The target was a nitrogenase/oxidoreductase component 1 domain-containing protein from a Methanosarcinales archaeon.

Target sequence: MIAGACPIGVENTDLFLDNVSELTGRPVPVELRQNRGRLIDAIIDVQFKVAQKKVAIFADPDVASGMARFVHELWMDPAIVATGTESKEFVKDVQAIASQTGHEIEIIPGCDLYELHEAIKRVGVDLLMGNTHGKVIADDEKIAFARLGFPVYDRVGYQRIPIIGYNGGINLVDRIANAILDHGDA

Starting antibody Fv, numbered sequentially along each chain: VH: QVQLVQSGGEVKKPGASVKVSCKASGYSARGFGVSWVRQAPGQGLEWMGWILTNFNVGKYAQKVQGRVSMTIDTHTSTANMELRSLRSDDTAVYYCAKLKLEPGKSSSRLGIDVWGQGTTVTVSS VL: DVVMTQSPLSLPVTLGQPASISCRSSQSLVESDGDTFLSWFQQRPGQSPRRLIYKGSERDSGVPDRFSGSGSGTDFTLKISRVEAEDVGVYYCMQNLDTKLTFGGGTKVEIK

Predicted starting complex, target first:
Amino acid sequence: MIAGACPIGVENTDLFLDNVSELTGRPVPVELRQNRGRLIDAIIDVQFKVAQKKVAIFADPDVASGMARFVHELWMDPAIVATGTESKEFVKDVQAIASQTGHEIEIIPGCDLYELHEAIKRVGVDLLMGNTHGKVIADDEKIAFARLGFPVYDRVGYQRIPIIGYNGGINLVDRIANAILDHGDA
Amino acid sequence: QVQLVQSGGEVKKPGASVKVSCKASGYSARGFGVSWVRQAPGQGLEWMGWILTNFNVGKYAQKVQGRVSMTIDTHTSTANMELRSLRSDDTAVYYCAKLKLEPGKSSSRLGIDVWGQGTTVTVSS
Amino acid sequence: DVVMTQSPLSLPVTLGQPASISCRSSQSLVESDGDTFLSWFQQRPGQSPRRLIYKGSERDSGVPDRFSGSGSGTDFTLKISRVEAEDVGVYYCMQNLDTKLTFGGGTKVEIK
């Protein structure tokens, strides 16, 4: 489709829209520019609550890579980025993110739940972003949990809530911040 | 340990612009950015503004709003502050200082921990 | 804007004796949960400022334990338990509760 990453967050969505604008010869609509501003405002509003928290991400390759950059945009640390799929492209994409951002990222392609859990114990994180099976790991390690990707068995509608584009980014900011706040209140 | 190294002192005429750079050793993409603070001769510290590492979001003191631009490049670990339309009362030592998150129970705040060596800017006819 | 007022403006001290510097803010710097957002900086003659204290009472790395910060609400104090010759300089408080940071006017510590 369009070159670049899954359009999660500010930079990835910017790149996606710029590529579409070049292909179509049409400028990016004003409404989308306004949505970009709303996403940046949302990021800044939560940075005092989420900044410097360490995150483990477990999702499909493109989503995991996109989320790693978005987590960085929140001033968070994408300490573990894992996918269940064996993919050299995934490894390259996350290595590029690590190089560009200076984060030290444990990159785990072909990851099962045992490997994910062992990495979380070894690295230590504040938040796991993953599917329903990841919830068990988060509970066992007493860390915050935000639902991302499939399967999602314990909540209705999570897989239908958009996570791409600027509006998807706002939804993710709320999800991440609330996961951290809800865990701290518990 | 982070160190901030600033560009050398400058002499400028009124109406000119000055650009002060600030390069961090050990500064990373995970940093928050810098604050700029100036000190006129014999005077106290005056906050000018800060620039965050993400999205070029900054906040400026009212006194310099409209005359100041701040940028930060995490790839080169370099922050820049440009002050335009200089006046004689802009004569000061200009400091960059590293922003640091100070954790709170309900919300954190950005503070200042490490300062650069200062850059003297003299505005005279 | 949060106004920060320091006293005294000048503090002559005797080596080995305690010194105390006051800082008052125009509004509380203490959050409802008890967090304090006030810092103290030392500026020795001809040098850039150095952070001594943050969050009201937390000593920065490498700062001698003769420096201590205290206070609550709008009133804060920096204490030097035994003044040494190297402590000569100007001390500034700063609030960081508001996104617009503001400094006190400074207190000059000098040896009698």

All structures and outcomes described here were computed, and none was confirmed by experiment.

The first design, heavy-chain R30->K in CDR-H1, was predicted to be a better binder. Lysine lay against target loop residue H103 as arginine had, and kept the positive charge, so the contacts did not explain the gain. This design became the incumbent, the best so far and the basis for the next replacement.

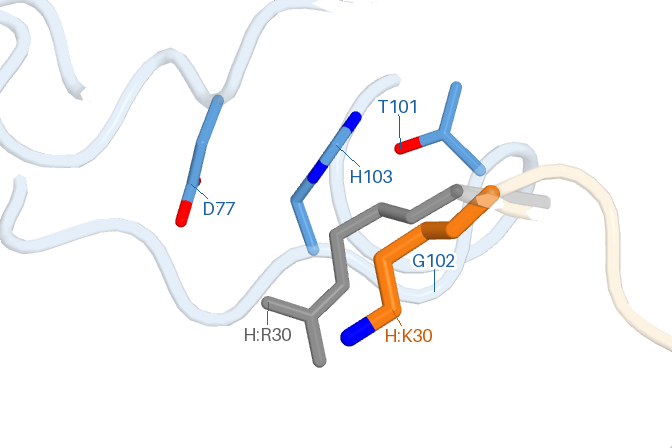
Heavy-chain R30->K near target T101, G102 and H103, with the old side chain gray, the new one orange and target residues blue. Dashes in these pictures mark polar contacts in a single prediction; the text follows the consensus of the predictions, so the two can differ.

With heavy-chain F55->V in CDR-H2 and R109->D in CDR-H3, the antibody was expected to bind far less avidly. Heavy-chain F55 had covered target V10, I40, I43 and E73, a mostly hydrophobic, helical patch, while heavy-chain R109 had rested on target F48. The new complex could not be modelled reliably, and the effect of the smaller side chain could not be separated from that of the charge reversal. Neither replacement was kept.

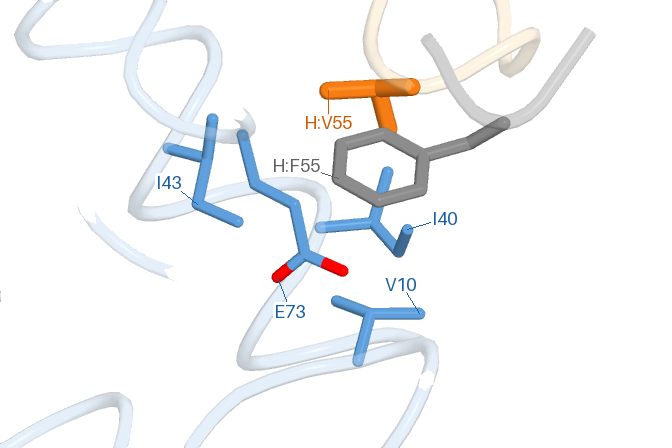
Heavy-chain F55->V with target V10, I40, I43 and E73.

Heavy-chain L101->T and S108->I, both in CDR-H3, gave a far poorer predicted binder than the incumbent. Leucine had contacted target loop residues A51 and Q52, whereas threonine met target W75. Isoleucine took over A51 and Q52 and preserved serine's main-chain hydrogen bond with target F48. Elsewhere, heavy-chain F55 lost target V10 and heavy-chain V57 lost target I44, suggesting that the rearrangement had disturbed CDR-H2. The incumbent stood.

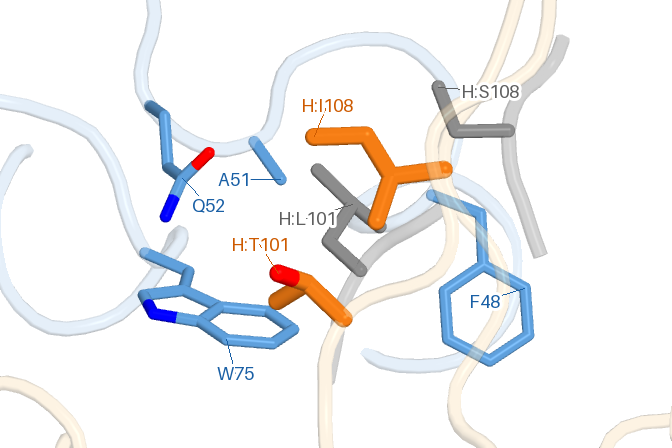
Heavy-chain L101->T and S108->I with target F48, A51, Q52 and W75.

A single replacement in CDR-H3, heavy-chain L101->Q, was computed to make a far worse binder. Leucine's contacts with target A51 and Q52 gave way to a complex with no dependable geometry. Glutamine is similar in size but ends in a polar amide, so the position probably needed a nonpolar surface. Leucine was retained.

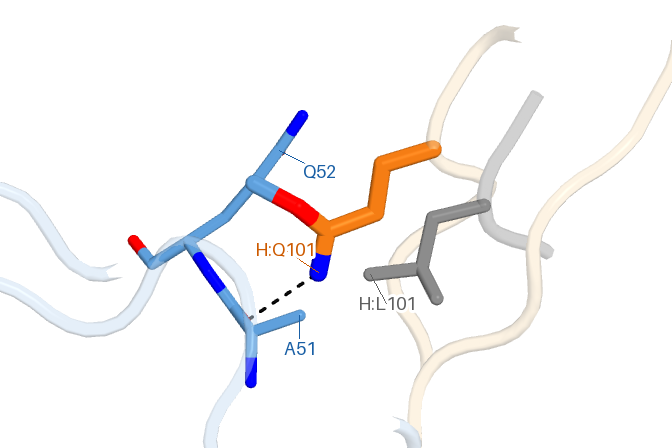
Heavy-chain L101->Q with target A51 and Q52.

With heavy-chain N54->P in CDR-H2, the antibody was predicted to bind more avidly. Asparagine had hydrogen-bonded to the backbone of target E73 and leaned on target W75. Proline only grazed these residues and target Q47, but neighbouring heavy-chain T53 gained a backbone hydrogen bond to W75. Because proline restricts the main chain, it may have held the loop in a shape suited to that bond. The replacement was carried forward.

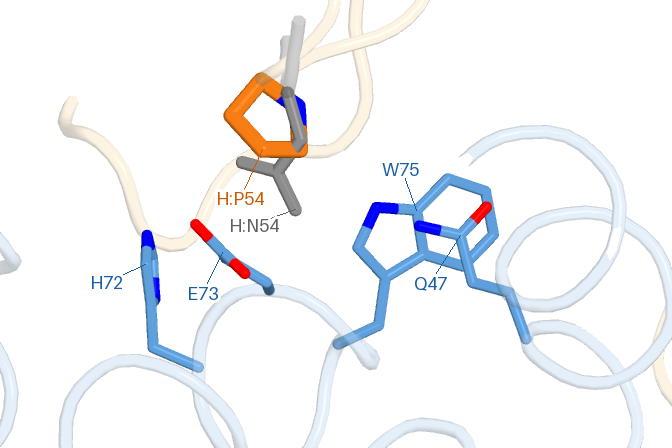
Heavy-chain N54->P with target Q47, H72, E73 and W75.

Heavy-chain F32->Y in CDR-H1 and S107->E in CDR-H3 yielded a better modelled binder than the incumbent. Tyrosine kept phenylalanine's contact with target W75, though not that with Q52. Where serine had merely brushed target F48 and K49, glutamate lay along the helical K49 and formed a salt bridge with it. This charge pairing was a plausible source of the gain, although neither replacement was tested alone. Both entered the incumbent.

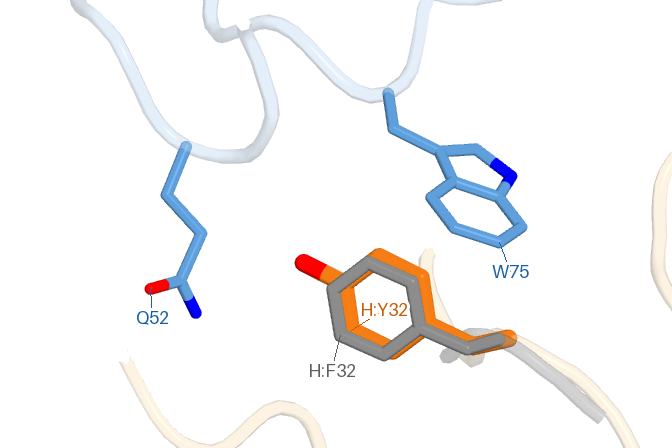
Heavy-chain F32->Y with target Q52 and W75.

The next design, heavy-chain L52->F in CDR-H2 with L101->H in CDR-H3, was predicted to be a far worse binder. Phenylalanine maintained the contact with target W75 and also reached Q47, while histidine stayed beside target A51 and Q52. However, the antibody shifted on the target, and heavy-chain Y32 parted from W75. Either ring may have fitted poorly in a space that suited leucine, and both were discarded.

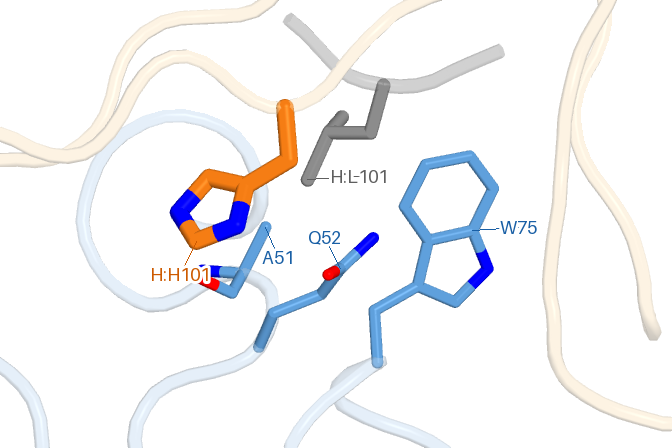
Heavy-chain L101->H with target A51, Q52 and W75.

With heavy-chain K30->T in CDR-H1 and S108->F in CDR-H3, the antibody was expected to bind much as before. In the incumbent, lysine had shared a main-chain hydrogen bond with target T101 and touched G102 and H103. Threonine made no lasting contact, and heavy-chain A29 also lost T101. Phenylalanine kept the main-chain bond with target F48 and added A51 and Q52, while heavy-chain L101 gave up A51. Heavy-chain Y32 gained a hydrogen bond to target Q52, and heavy-chain E107 reached target F48. Gains and losses may have cancelled, and the incumbent was unchanged.

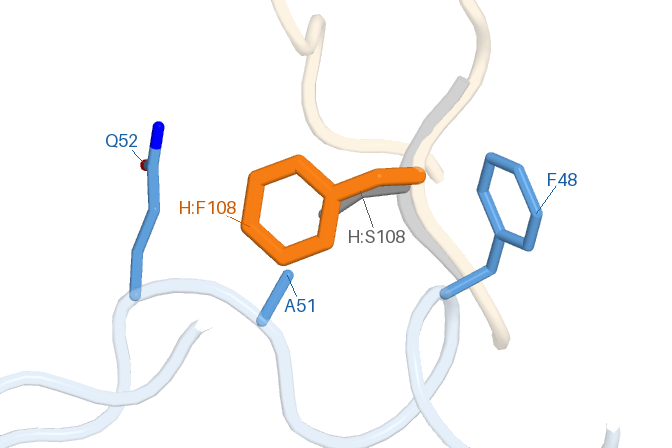
Heavy-chain S108->F with target F48, A51 and Q52.

Heavy-chain F55->W in CDR-H2 produced a far poorer computed binder than the incumbent. Tryptophan still met target I40, I43 and E73 but no longer V10. That modest change hardly accounted for so large a decline; the bulkier indole may have sat awkwardly against the helices. The replacement was rejected.

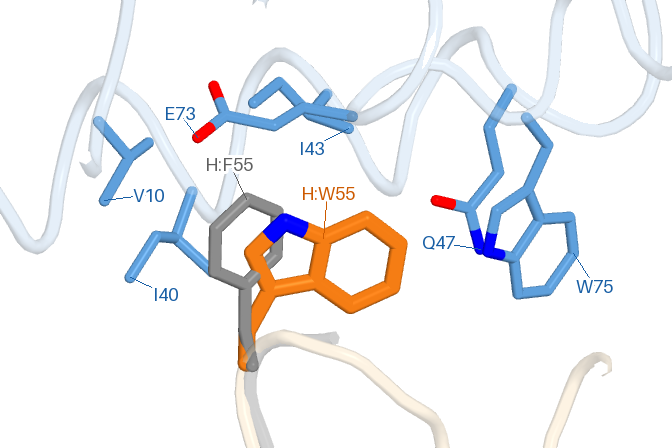
Heavy-chain F55->W with target V10, I40, I43 and E73.

A pair of replacements, heavy-chain Y32->R in CDR-H1 and T53->D in CDR-H2, made a worse predicted binder. Arginine lay against target W75 as tyrosine had, but aspartate only skimmed it, without threonine's backbone hydrogen bond. Heavy-chain L101 also exchanged target A51 for F48. The lost bond, or the cost of placing charges beside a largely nonpolar ring, could have been responsible. Neither replacement was adopted.

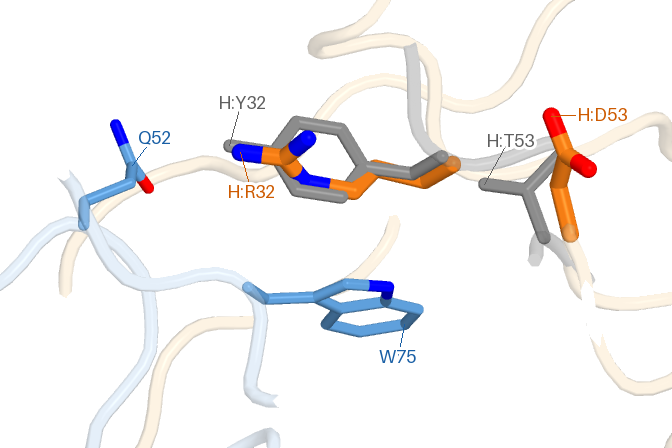
Heavy-chain Y32->R and T53->D with target Q52 and W75.

With heavy-chain Y32->L in CDR-H1 and P54->A in CDR-H2, the antibody was modelled as binding less avidly. Leucine preserved the contact with target W75, but alanine made no consistent contact where the incumbent's proline had rested on target E73. Heavy-chain E107 gained target F48, while heavy-chain A29 lost target T101 and heavy-chain T53 lost its backbone bond to W75. The loss of that bond supported a loop-shaping role for proline, although leucine may also have contributed. The incumbent remained.

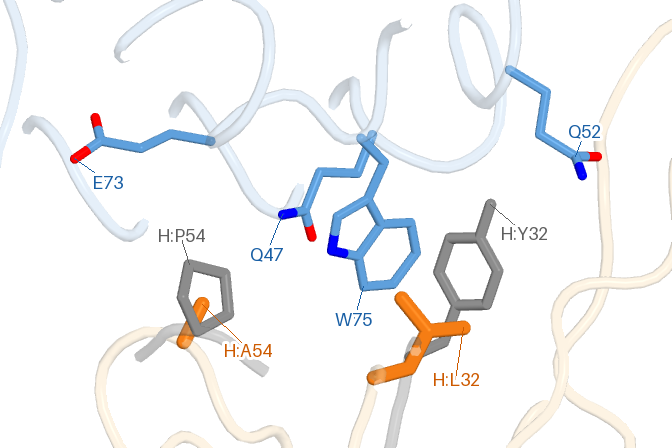
Heavy-chain Y32->L and P54->A with target Q47, Q52, E73 and W75.

Heavy-chain Y32->H, F55->W and L101->V, one in each CDR, gave a far poorer predicted binder than the incumbent. Histidine stayed on target W75, tryptophan lost target I43, and valine touched target Q52 and W75 rather than A51 and Q52. The backbone bond from heavy-chain T53 to W75 again disappeared. Tryptophan had been damaging alone, so little could be inferred about the other replacements, and none was kept.

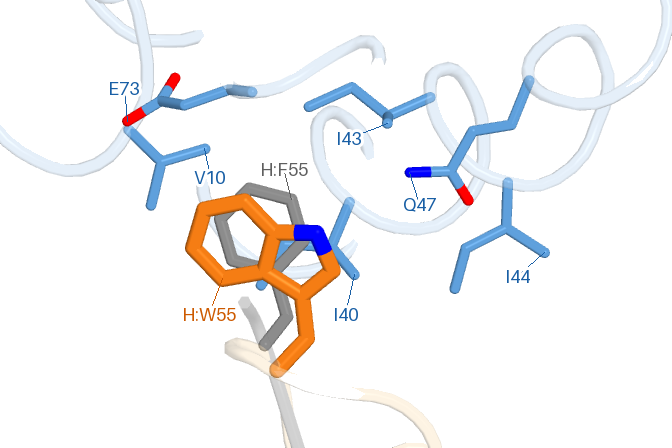
Heavy-chain F55->W with target V10, I40, I43, I44 and E73.

The combination of heavy-chain F55->T in CDR-H2, heavy-chain S108->V in CDR-H3 and light-chain E58->N in CDR-L2 was computed to be a better binder. Threonine relinquished target V10 and E73 but held I40 and I43, so an aromatic ring was evidently dispensable there. Valine retained the main-chain bond with target F48 and added nonpolar contact with F48 and A51, the latter vacated by heavy-chain L101. Heavy-chain E107 and light-chain T99 also closed around F48, whereas light-chain position 58 had no stable contact before or after. Fuller enclosure of F48 was a reasonable explanation, but no single replacement could be credited. All three were carried forward.

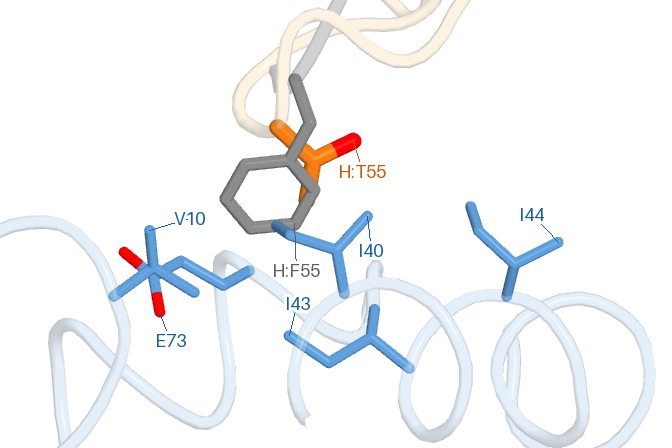
Heavy-chain F55->T with target V10, I40, I43, I44 and E73.

With heavy-chain G104->S in CDR-H3, the antibody was expected to bind about as before. Neither residue engaged the target persistently, consistent with a position outside the interface, and glycine was retained.

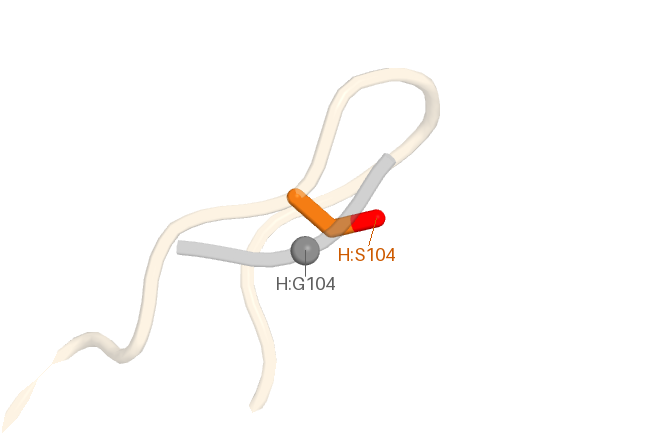
Heavy-chain G104->S, with no target residue near enough to be drawn.

The best design overall carried heavy-chain R30->K, F32->Y, N54->P, F55->T, S107->E and S108->V, together with light-chain E58->N. It was predicted to bind far better than the starting antibody, through a confidently modelled interface.

Its sequence was: VH: QVQLVQSGGEVKKPGASVKVSCKASGYSAKGYGVSWVRQAPGQGLEWMGWILTPTNVGKYAQKVQGRVSMTIDTHTSTANMELRSLRSDDTAVYYCAKLKLEPGKSEVRLGIDVWGQGTTVTVSS VL: DVVMTQSPLSLPVTLGQPASISCRSSQSLVESDGDTFLSWFQQRPGQSPRRLIYKGSNRDSGVPDRFSGSGSGTDFTLKISRVEAEDVGVYYCMQNLDTKLTFGGGTKVEIK

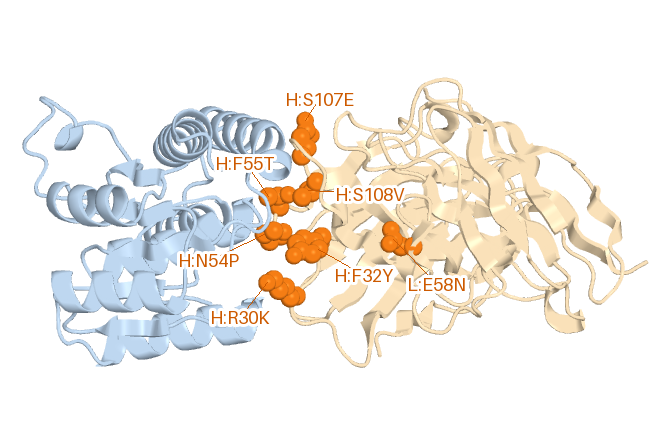
The final complex, with the target pale blue, the antibody pale orange and side chains differing from the start as orange spheres.

Taken together, the predictions favored a binder that surrounded target W75 and F48 with largely nonpolar side chains. Heavy-chain Y32, L52, L101 and L110 enclosed W75, and heavy-chain T53 bonded to it through the backbone, apparently helped by proline at 54. Target F48 was held by heavy-chain L110, light-chain T99 and a main-chain bond from heavy-chain position 108, where valine also supplied nonpolar contact. Around this core, the favored heavy chain placed glutamate at 107 opposite target K49, lysine at 30 beside target H103, and compact T55 and V57 against the target's helical I40, I43 and I44.

The predictions most clearly disfavored tryptophan at heavy-chain 55 and glutamine at heavy-chain 101, and every design lacking that leucine fared far worse. On the weaker evidence of combined replacements, they also argued against charged residues at heavy-chain 32 and 53, added bulk at 52, loss of proline at 54 and charge reversal at 109.